The binder covered a largely helical surface of a bacterial DUF86 domain-containing protein, where a hydrophobic patch is bordered by polar side chains and a loop. It was an antibody Fv, made of a heavy and a light variable domain.

Target: MSKNYTKQDSIILNLQRACEACIDLAMHIVAEQKFGLPQHSRDAFSLLEEHGVISSAVSKKMKAMVGFRNIAVHDYQQLNLGILQAIVEHHLDDFKQFTKAILDYAKKNS

Starting antibody: VH: QVQLQESGPGLVKPSETLSLTCSISGVSIDNELWSWIRQSPGKGLEWIGYIFYSGFALYNPSLKSRLTISVDTSKNQFSLKITSVTAADTAVYYCASIHLKRGTGLDYWGQGTPVTVSS VL: EIVLTQSPATLSVSPGGRASLSCRASQSIDNYLSWYQQKPGQAPRLVIYGASNRATDISPRFSGSRSGTDFNLTISRMQSGDFAVYFCQQSSGGSLTFGQGTKLEIK

Here is the predicted structure of the unmutated complex.
């Protein structure tokens, strides 16, 4: 019981930080390029997709991971650590793909 | 009421692809894991794999090379394909739900659909 | 691969009696063990999750316990509806595996 809390807290914290960084990048580009006025973080990913900054595949994965982050934060006491870790680890590359798309866009439009 | 229902052909020829769909009603496919399980007289209950609506899937390592599980959120369905089937794939196939919030018991089960692999 | 070994293969119990079913894991799985009841022609039904928590609408006559890698399901005051096949299942590490089952039959 107690050992799982420390590892689980680290996994959740890393998920939160990755999601927040990607949301901040998305919001920054949307505001800088004047793509629109997002009401929620997921709107920012949709606006980036609509303007060709990220693919529909990347947009879908980012929105899903933000949704999963909300579940993990609110219900973490009851989550299976092995499943939580497997989902997070499988999607680590999605955050990297997003970051690369943002960097490629910024380089091209600088 | 939450209901899961398997559908697909009950007879599949060897070397062909087994294809099943699970239709979900009474609950959204979002934020849960959805699993396929099969049962045969020789092997008992065998976990095939599960999928999260994000597209993340985890498969039984012994079957992984022949498996695809996919989700269609617009139809509230998830599906199973097993390629290159043999007589060893003859079983009753179940779909079931896994609640992320509760220790990963398989809470809701379909009634099961028998699949026979035979010439 | 985590292997679950159930014993005995068959257990005969008189109505009103007490049954104790065993499931041993080949390595530590923490509390990530569930028990299922299956009657002929039916899908399995979740009875216990997290080693010791009863699923919704399961009688308090059902009790789960853990000692290390040894898990037990106990059914007291056996009723006609309790005679079935019981499976254990682990979910440690993300992958799922099942035990081979214990048939609980009328003595």

All structures and binding effects described here were computed, and none was measured. Antibody residues carry the prefix H: or L: and are numbered sequentially along each chain; unprefixed residues belong to the target.

At the start, H:Phe52 and H:Phe56 in CDR-H2 together covered Phe68, Ala86, Ile87, His90 and His91. H:Leu33 and H:Tyr50 met Ile83, H:Lys101 formed a salt bridge with Asp75, and the light chain engaged Asn80 and Leu81. Each variant was compared with the baseline, the best design up to that point.

## Variant 1

H:N31Y/H:R102H gave a poorer predicted binder. H:Asn31 in CDR-H1 had only grazed Ile71, as H:Arg102 in CDR-H3 had grazed Gln78. The variant could not be placed reliably on the target, so the cause remained unclear.

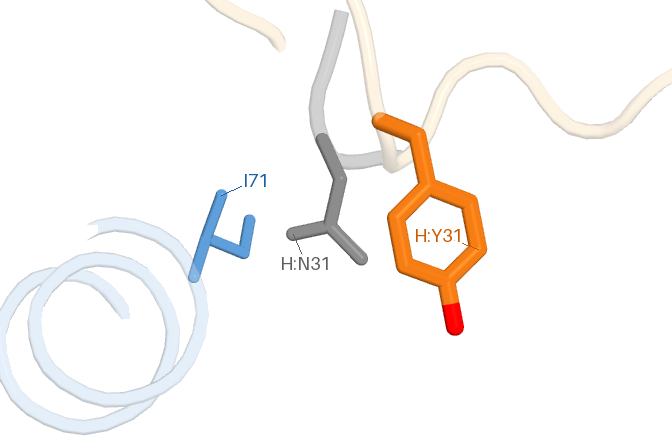
H:N31Y near Ile71, with the variant overlaid on the earlier pose, the old side chain gray, the new one orange and target residues blue. In every panel, a dashed line is a polar contact in that particular model; the description keeps to bonds found in a majority of the models.

## Variant 2

H:Y53D/H:F56W/H:G103A was a comparable predicted binder. H:Trp56 kept the phenylalanine's contacts and added a hydrogen bond to His90, H:Ala103 lay against Gln78, and H:Asp53 remained peripheral. The added contacts brought no net benefit, and the baseline stood.

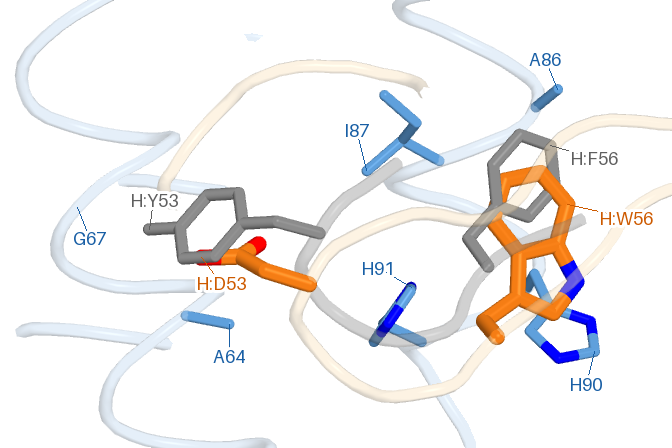
H:F56W and H:Y53D with Ala64, Gly67, Ala86, Ile87, His90 and His91.

## Variant 3

Predicted binding was essentially unchanged by H:N31G/L:G93T. Position H:31 still only brushed Ile71, and L:93 in CDR-L3 only brushed Gly82. Both apparently lay too near the rim to matter much here.

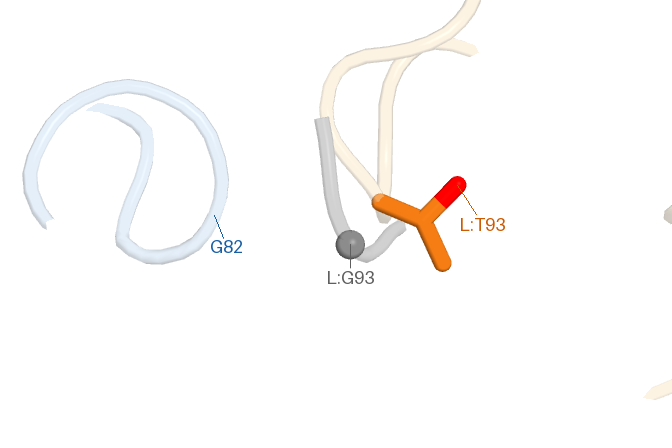
L:G93T beside Gly82.

## Variant 4

H:A57D alone made a poorer predicted binder. This CDR-H2 position, previously without a steady contact, gained a backbone hydrogen bond to His91 as the pose shifted. H:Ser54 traded its bond to His91 for one to the Ala64 backbone, while H:Phe56 reached Met65 but left Ala86 and His90. The rearrangement seemed to cost more than it returned.

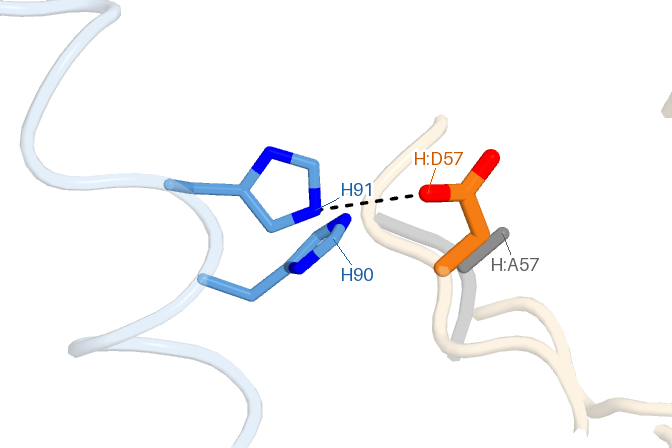
H:A57D near His90 and His91, with the old binder overlaid on the new pose.

## Variant 5

With L:L96F, the antibody was neither a better nor a poorer predicted binder. The larger CDR-L3 side chain reached Ile83, which leucine had not steadily touched. Other antibody residues already covered Ile83, perhaps leaving little to gain.

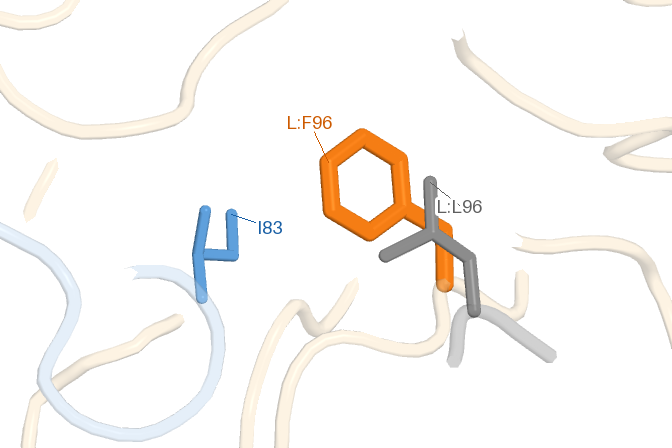
L:L96F beside Ile83.

## Variant 6

H:N31D/H:F56V produced a better predicted binder and became the baseline. The pose shifted, and H:Val56 exchanged Ala86 and His90 for Ala64, Met65 and Phe68 while retaining Ile87 and His91. H:Phe52 reached Ile71, and H:Ser54 bonded to the Ala64 backbone instead of His91.

A compact aliphatic side chain plausibly settled among these hydrophobic residues more easily than a ring. H:Asp31 made no steady contact, but the two replacements were not tested separately.

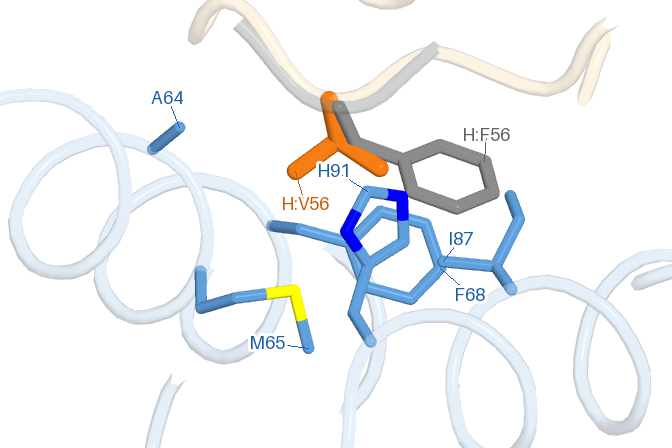
H:F56V among Ala64, Met65, Phe68, Ile87 and His91, with the old binder overlaid on the new pose.

## Variant 7

The single replacement H:Y53F yielded a poorer predicted binder. This CDR-H2 ring had rested against Ile71 but hardly reached it without its hydroxyl. Elsewhere, H:Ile98 gained contact with Ile83, and L:Ser91 lost its backbone hydrogen bond to Asn80. The losses may explain the decline, although they do not show that the hydroxyl itself was required.

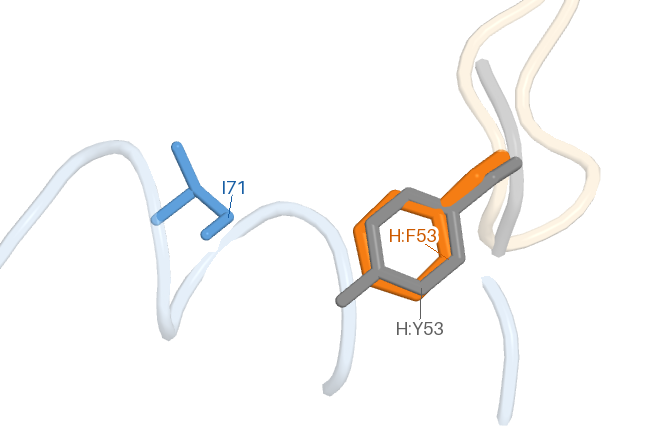
H:Y53F beside Ile71.

## Variant 8

On this baseline, H:A57D was an equivalent predicted binder and was not kept. Alanine already made the backbone hydrogen bond to His91, and aspartate preserved it. The earlier penalty thus appeared to depend on the surrounding residues and pose.

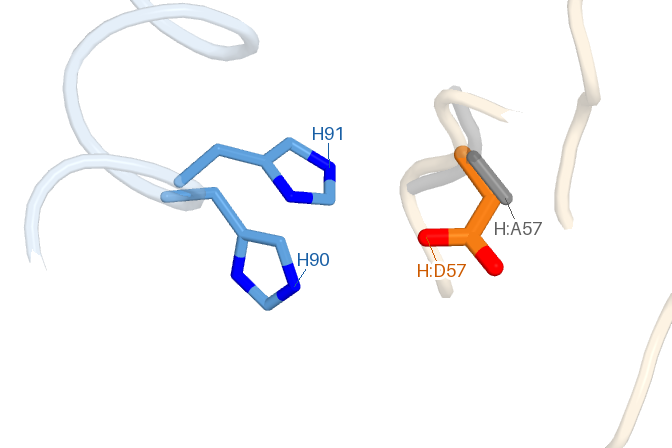
H:A57D near His90 and His91.

## Variant 9

A far poorer predicted binder resulted from H:F52W/H:Y53W. H:Phe52 had fitted against Phe68 and Ile71, with H:Tyr53 also on Ile71. No dependable pose emerged for the variant. Adjacent indole rings may have crowded the helix, but neither could be blamed individually.

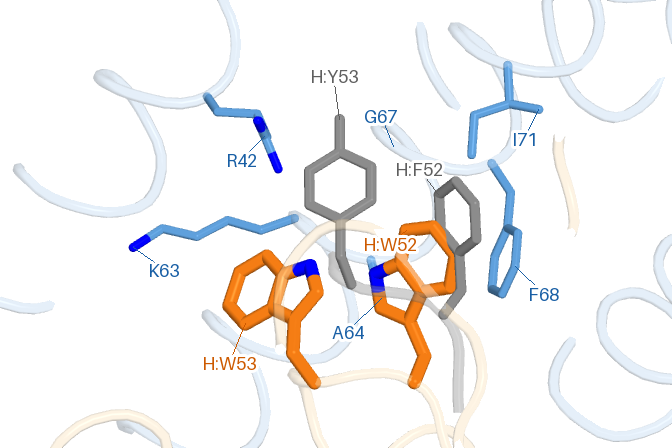
H:F52W and H:Y53W with Arg42, Lys63, Ala64, Gly67, Phe68 and Ile71.

## Variant 10

H:S54E/H:A57D/H:I98Y was a better predicted binder, and all three replacements were carried forward. H:Glu54 gave up serine's bond to the Ala64 backbone and lay against Lys60, a plausible charge match, though no salt bridge appeared. H:Asp57 supplemented its backbone bond to His91 with a side-chain hydrogen bond.

In CDR-H3, H:Tyr98 reached Ile83, which isoleucine had not steadily contacted, while H:Tyr50 withdrew from it. H:Leu100 also gained Phe68. Because H:A57D alone had been neutral on this baseline, the gain probably needed at least one of its companions.

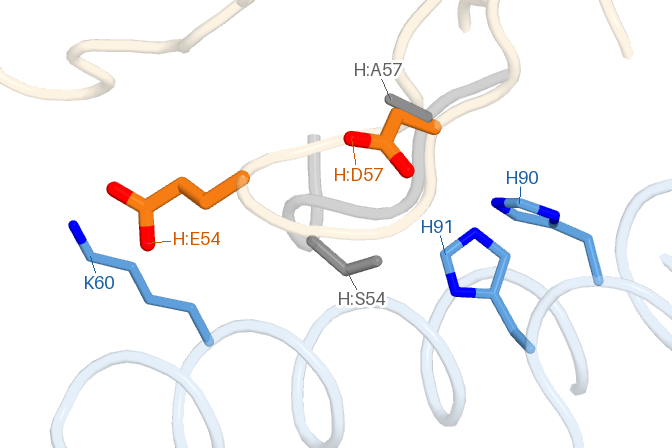
H:S54E and H:A57D with Lys60, His90 and His91, the old binder overlaid on the new pose.

## Variant 11

H:Y53S left the antibody a similar predicted binder. Tyrosine now lay against Ala64, and serine kept that contact, suggesting that the ring was dispensable in this setting. The baseline retained tyrosine.

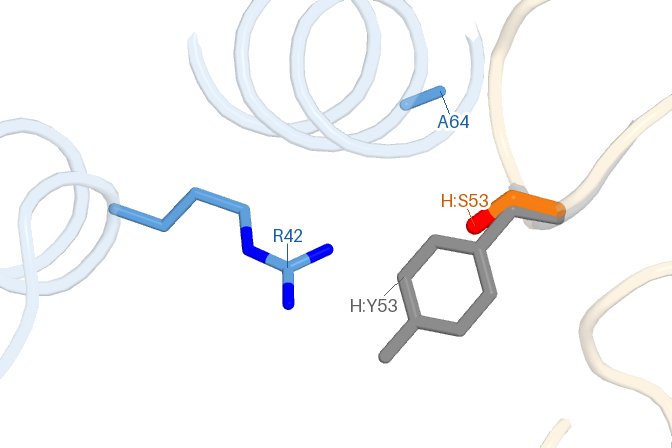
H:Y53S with Arg42 and Ala64.

## Variant 12

The combination H:Y53E/H:G55F/H:L100V proved a much poorer predicted binder. H:Glu53 formed a salt bridge with Arg42, and H:Phe55 met Lys60 and Lys61, which glycine had only skimmed. However, the shorter H:Val100 kept Ile71 but lost Phe68 and Leu79. H:Leu33 also lost Ile83, H:Glu54 lost Lys60, and H:Val56 lost Ile87. Weakened hydrophobic packing probably outweighed the new contacts, though no single replacement could be held responsible.

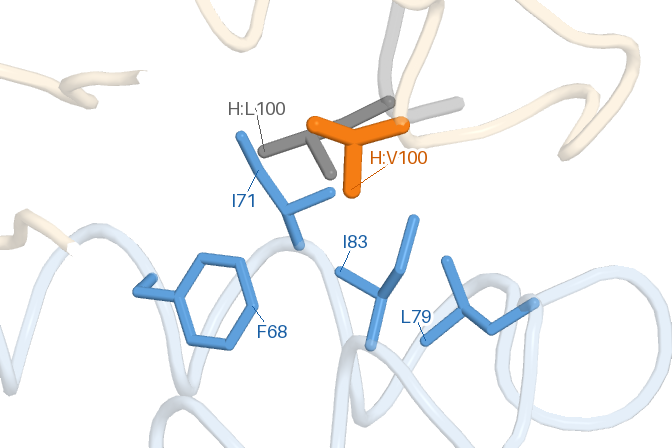
H:L100V with Phe68, Ile71, Leu79 and Ile83.

## Variant 13

H:E54W/H:L100M/L:G93T was also a far poorer predicted binder. It removed the glutamate beside Lys60 and the branched side chain against Phe68, Ile71 and Leu79, while altering a light-chain rim position. The resulting pose was too uncertain for contacts to explain the decline.

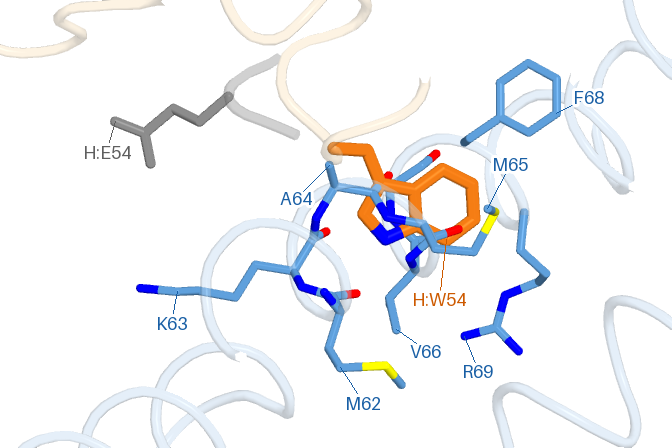
H:E54W with the target stretch from Met62 to Arg69, the variant overlaid on the earlier pose.

## Variant 14

Introducing H:V56L gave a better predicted binder, which became the baseline. Valine had by now been touching Ala64, Met65 and Ile87; leucine kept these and also reached Phe68 and His91. As the only replacement, it accounted for the gain. Its extra carbon probably filled the hollow more completely without the rigid bulk of a ring.

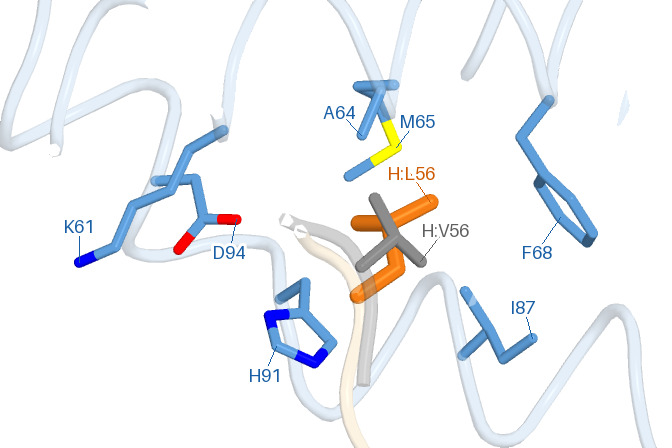
H:V56L among Ala64, Met65, Phe68, Ile87 and His91.

## Variant 15

H:D31N/H:H99D/L:G93T made little difference to predicted binding. H:Asn31 touched Ile71 as aspartate had, H:99 in CDR-H3 still lacked a steady partner, and L:93 stayed at the rim. The negative charge at H:31 therefore seemed inessential, though it remained in the baseline.

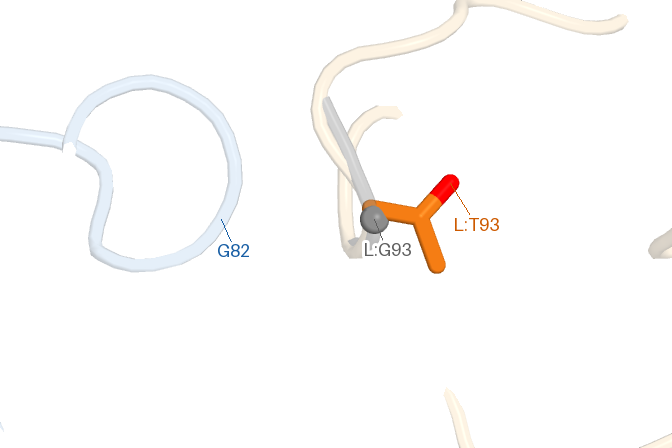
L:G93T beside Gly82.

## Variant 16

With H:L58D, the antibody became a poorer predicted binder. This CDR-H2 residue stayed against His90 and gained a hydrogen bond to it, but H:Asp57 lost its side-chain bond to His91. Neighboring carboxylates may have repelled each other, and aspartate offered the histidine ring less nonpolar surface.

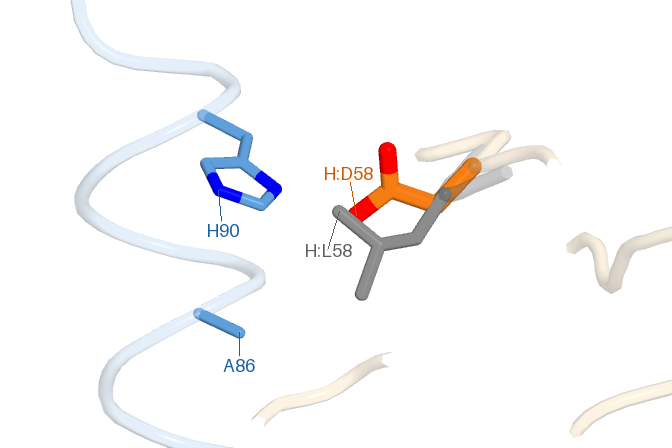
H:L58D with Ala86 and His90.

## Variant 17

Tested alone, L:G93T was about as good a predicted binder as the baseline and was not adopted. Like glycine, threonine made only glancing contact with Gly82 and Ala86. A new hydrogen bond from H:Tyr98 to Asn80 brought no evident benefit.

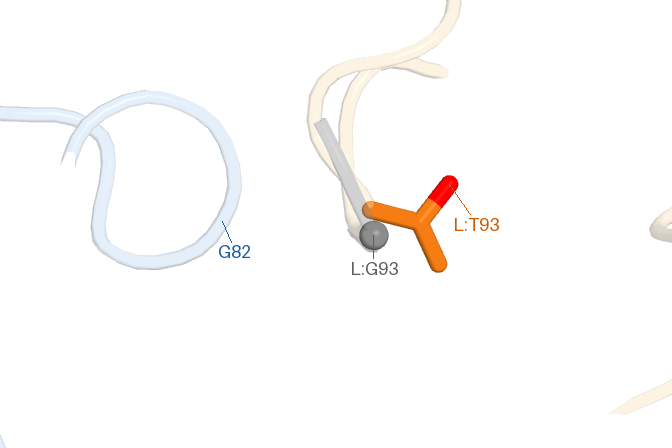
L:G93T beside Gly82.

## The resulting design

The best design overall was variant 14, carrying H:N31D/H:S54E/H:F56L/H:A57D/H:I98Y relative to the start. It was a far better predicted binder than the starting antibody, and its interface was modelled with confidence.

Final antibody: VH: QVQLQESGPGLVKPSETLSLTCSISGVSIDDELWSWIRQSPGKGLEWIGYIFYEGLDLYNPSLKSRLTISVDTSKNQFSLKITSVTAADTAVYYCASYHLKRGTGLDYWGQGTPVTVSS VL: EIVLTQSPATLSVSPGGRASLSCRASQSIDNYLSWYQQKPGQAPRLVIYGASNRATDISPRFSGSRSGTDFNLTISRMQSGDFAVYFCQQSSGGSLTFGQGTKLEIK

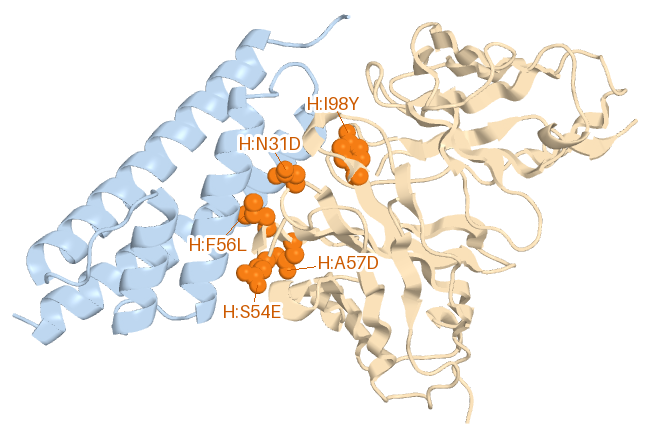
The whole final complex, with the target pale blue, the binder pale orange and side chains that differ from the start as orange spheres.

## What the predictions favored

The predictions favored close hydrophobic packing, most clearly with leucine at H:56 among Ala64, Met65, Phe68, Ile87 and His91. The best design also placed H:Phe52 along the helix from Ala64 to Ile71, H:Leu100 across Phe68, Ile71 and Leu79, and H:Leu33 and H:Tyr98 on Ile83, although their individual contributions were not isolated.

Around this core, the favored arrangement had glutamate at H:54 beside Lys60, aspartate at H:57 bonded to His91, and nonpolar leucine at H:58 against His90. The two acids helped only as part of a combination with H:Tyr98. L:Tyr32 and L:Ser91 supplied hydrogen bonds to Leu81 and Asn80 in both the starting and final designs, whereas changes at L:93 and L:96 offered no predicted gain.

The predictions argued against aspartate at H:58, phenylalanine at H:53, and combinations that put bulky rings at H:52 to H:55 or replaced H:Leu100. A new hydrogen bond or salt bridge did not by itself make a better predicted binder, especially when existing contacts were lost in exchange.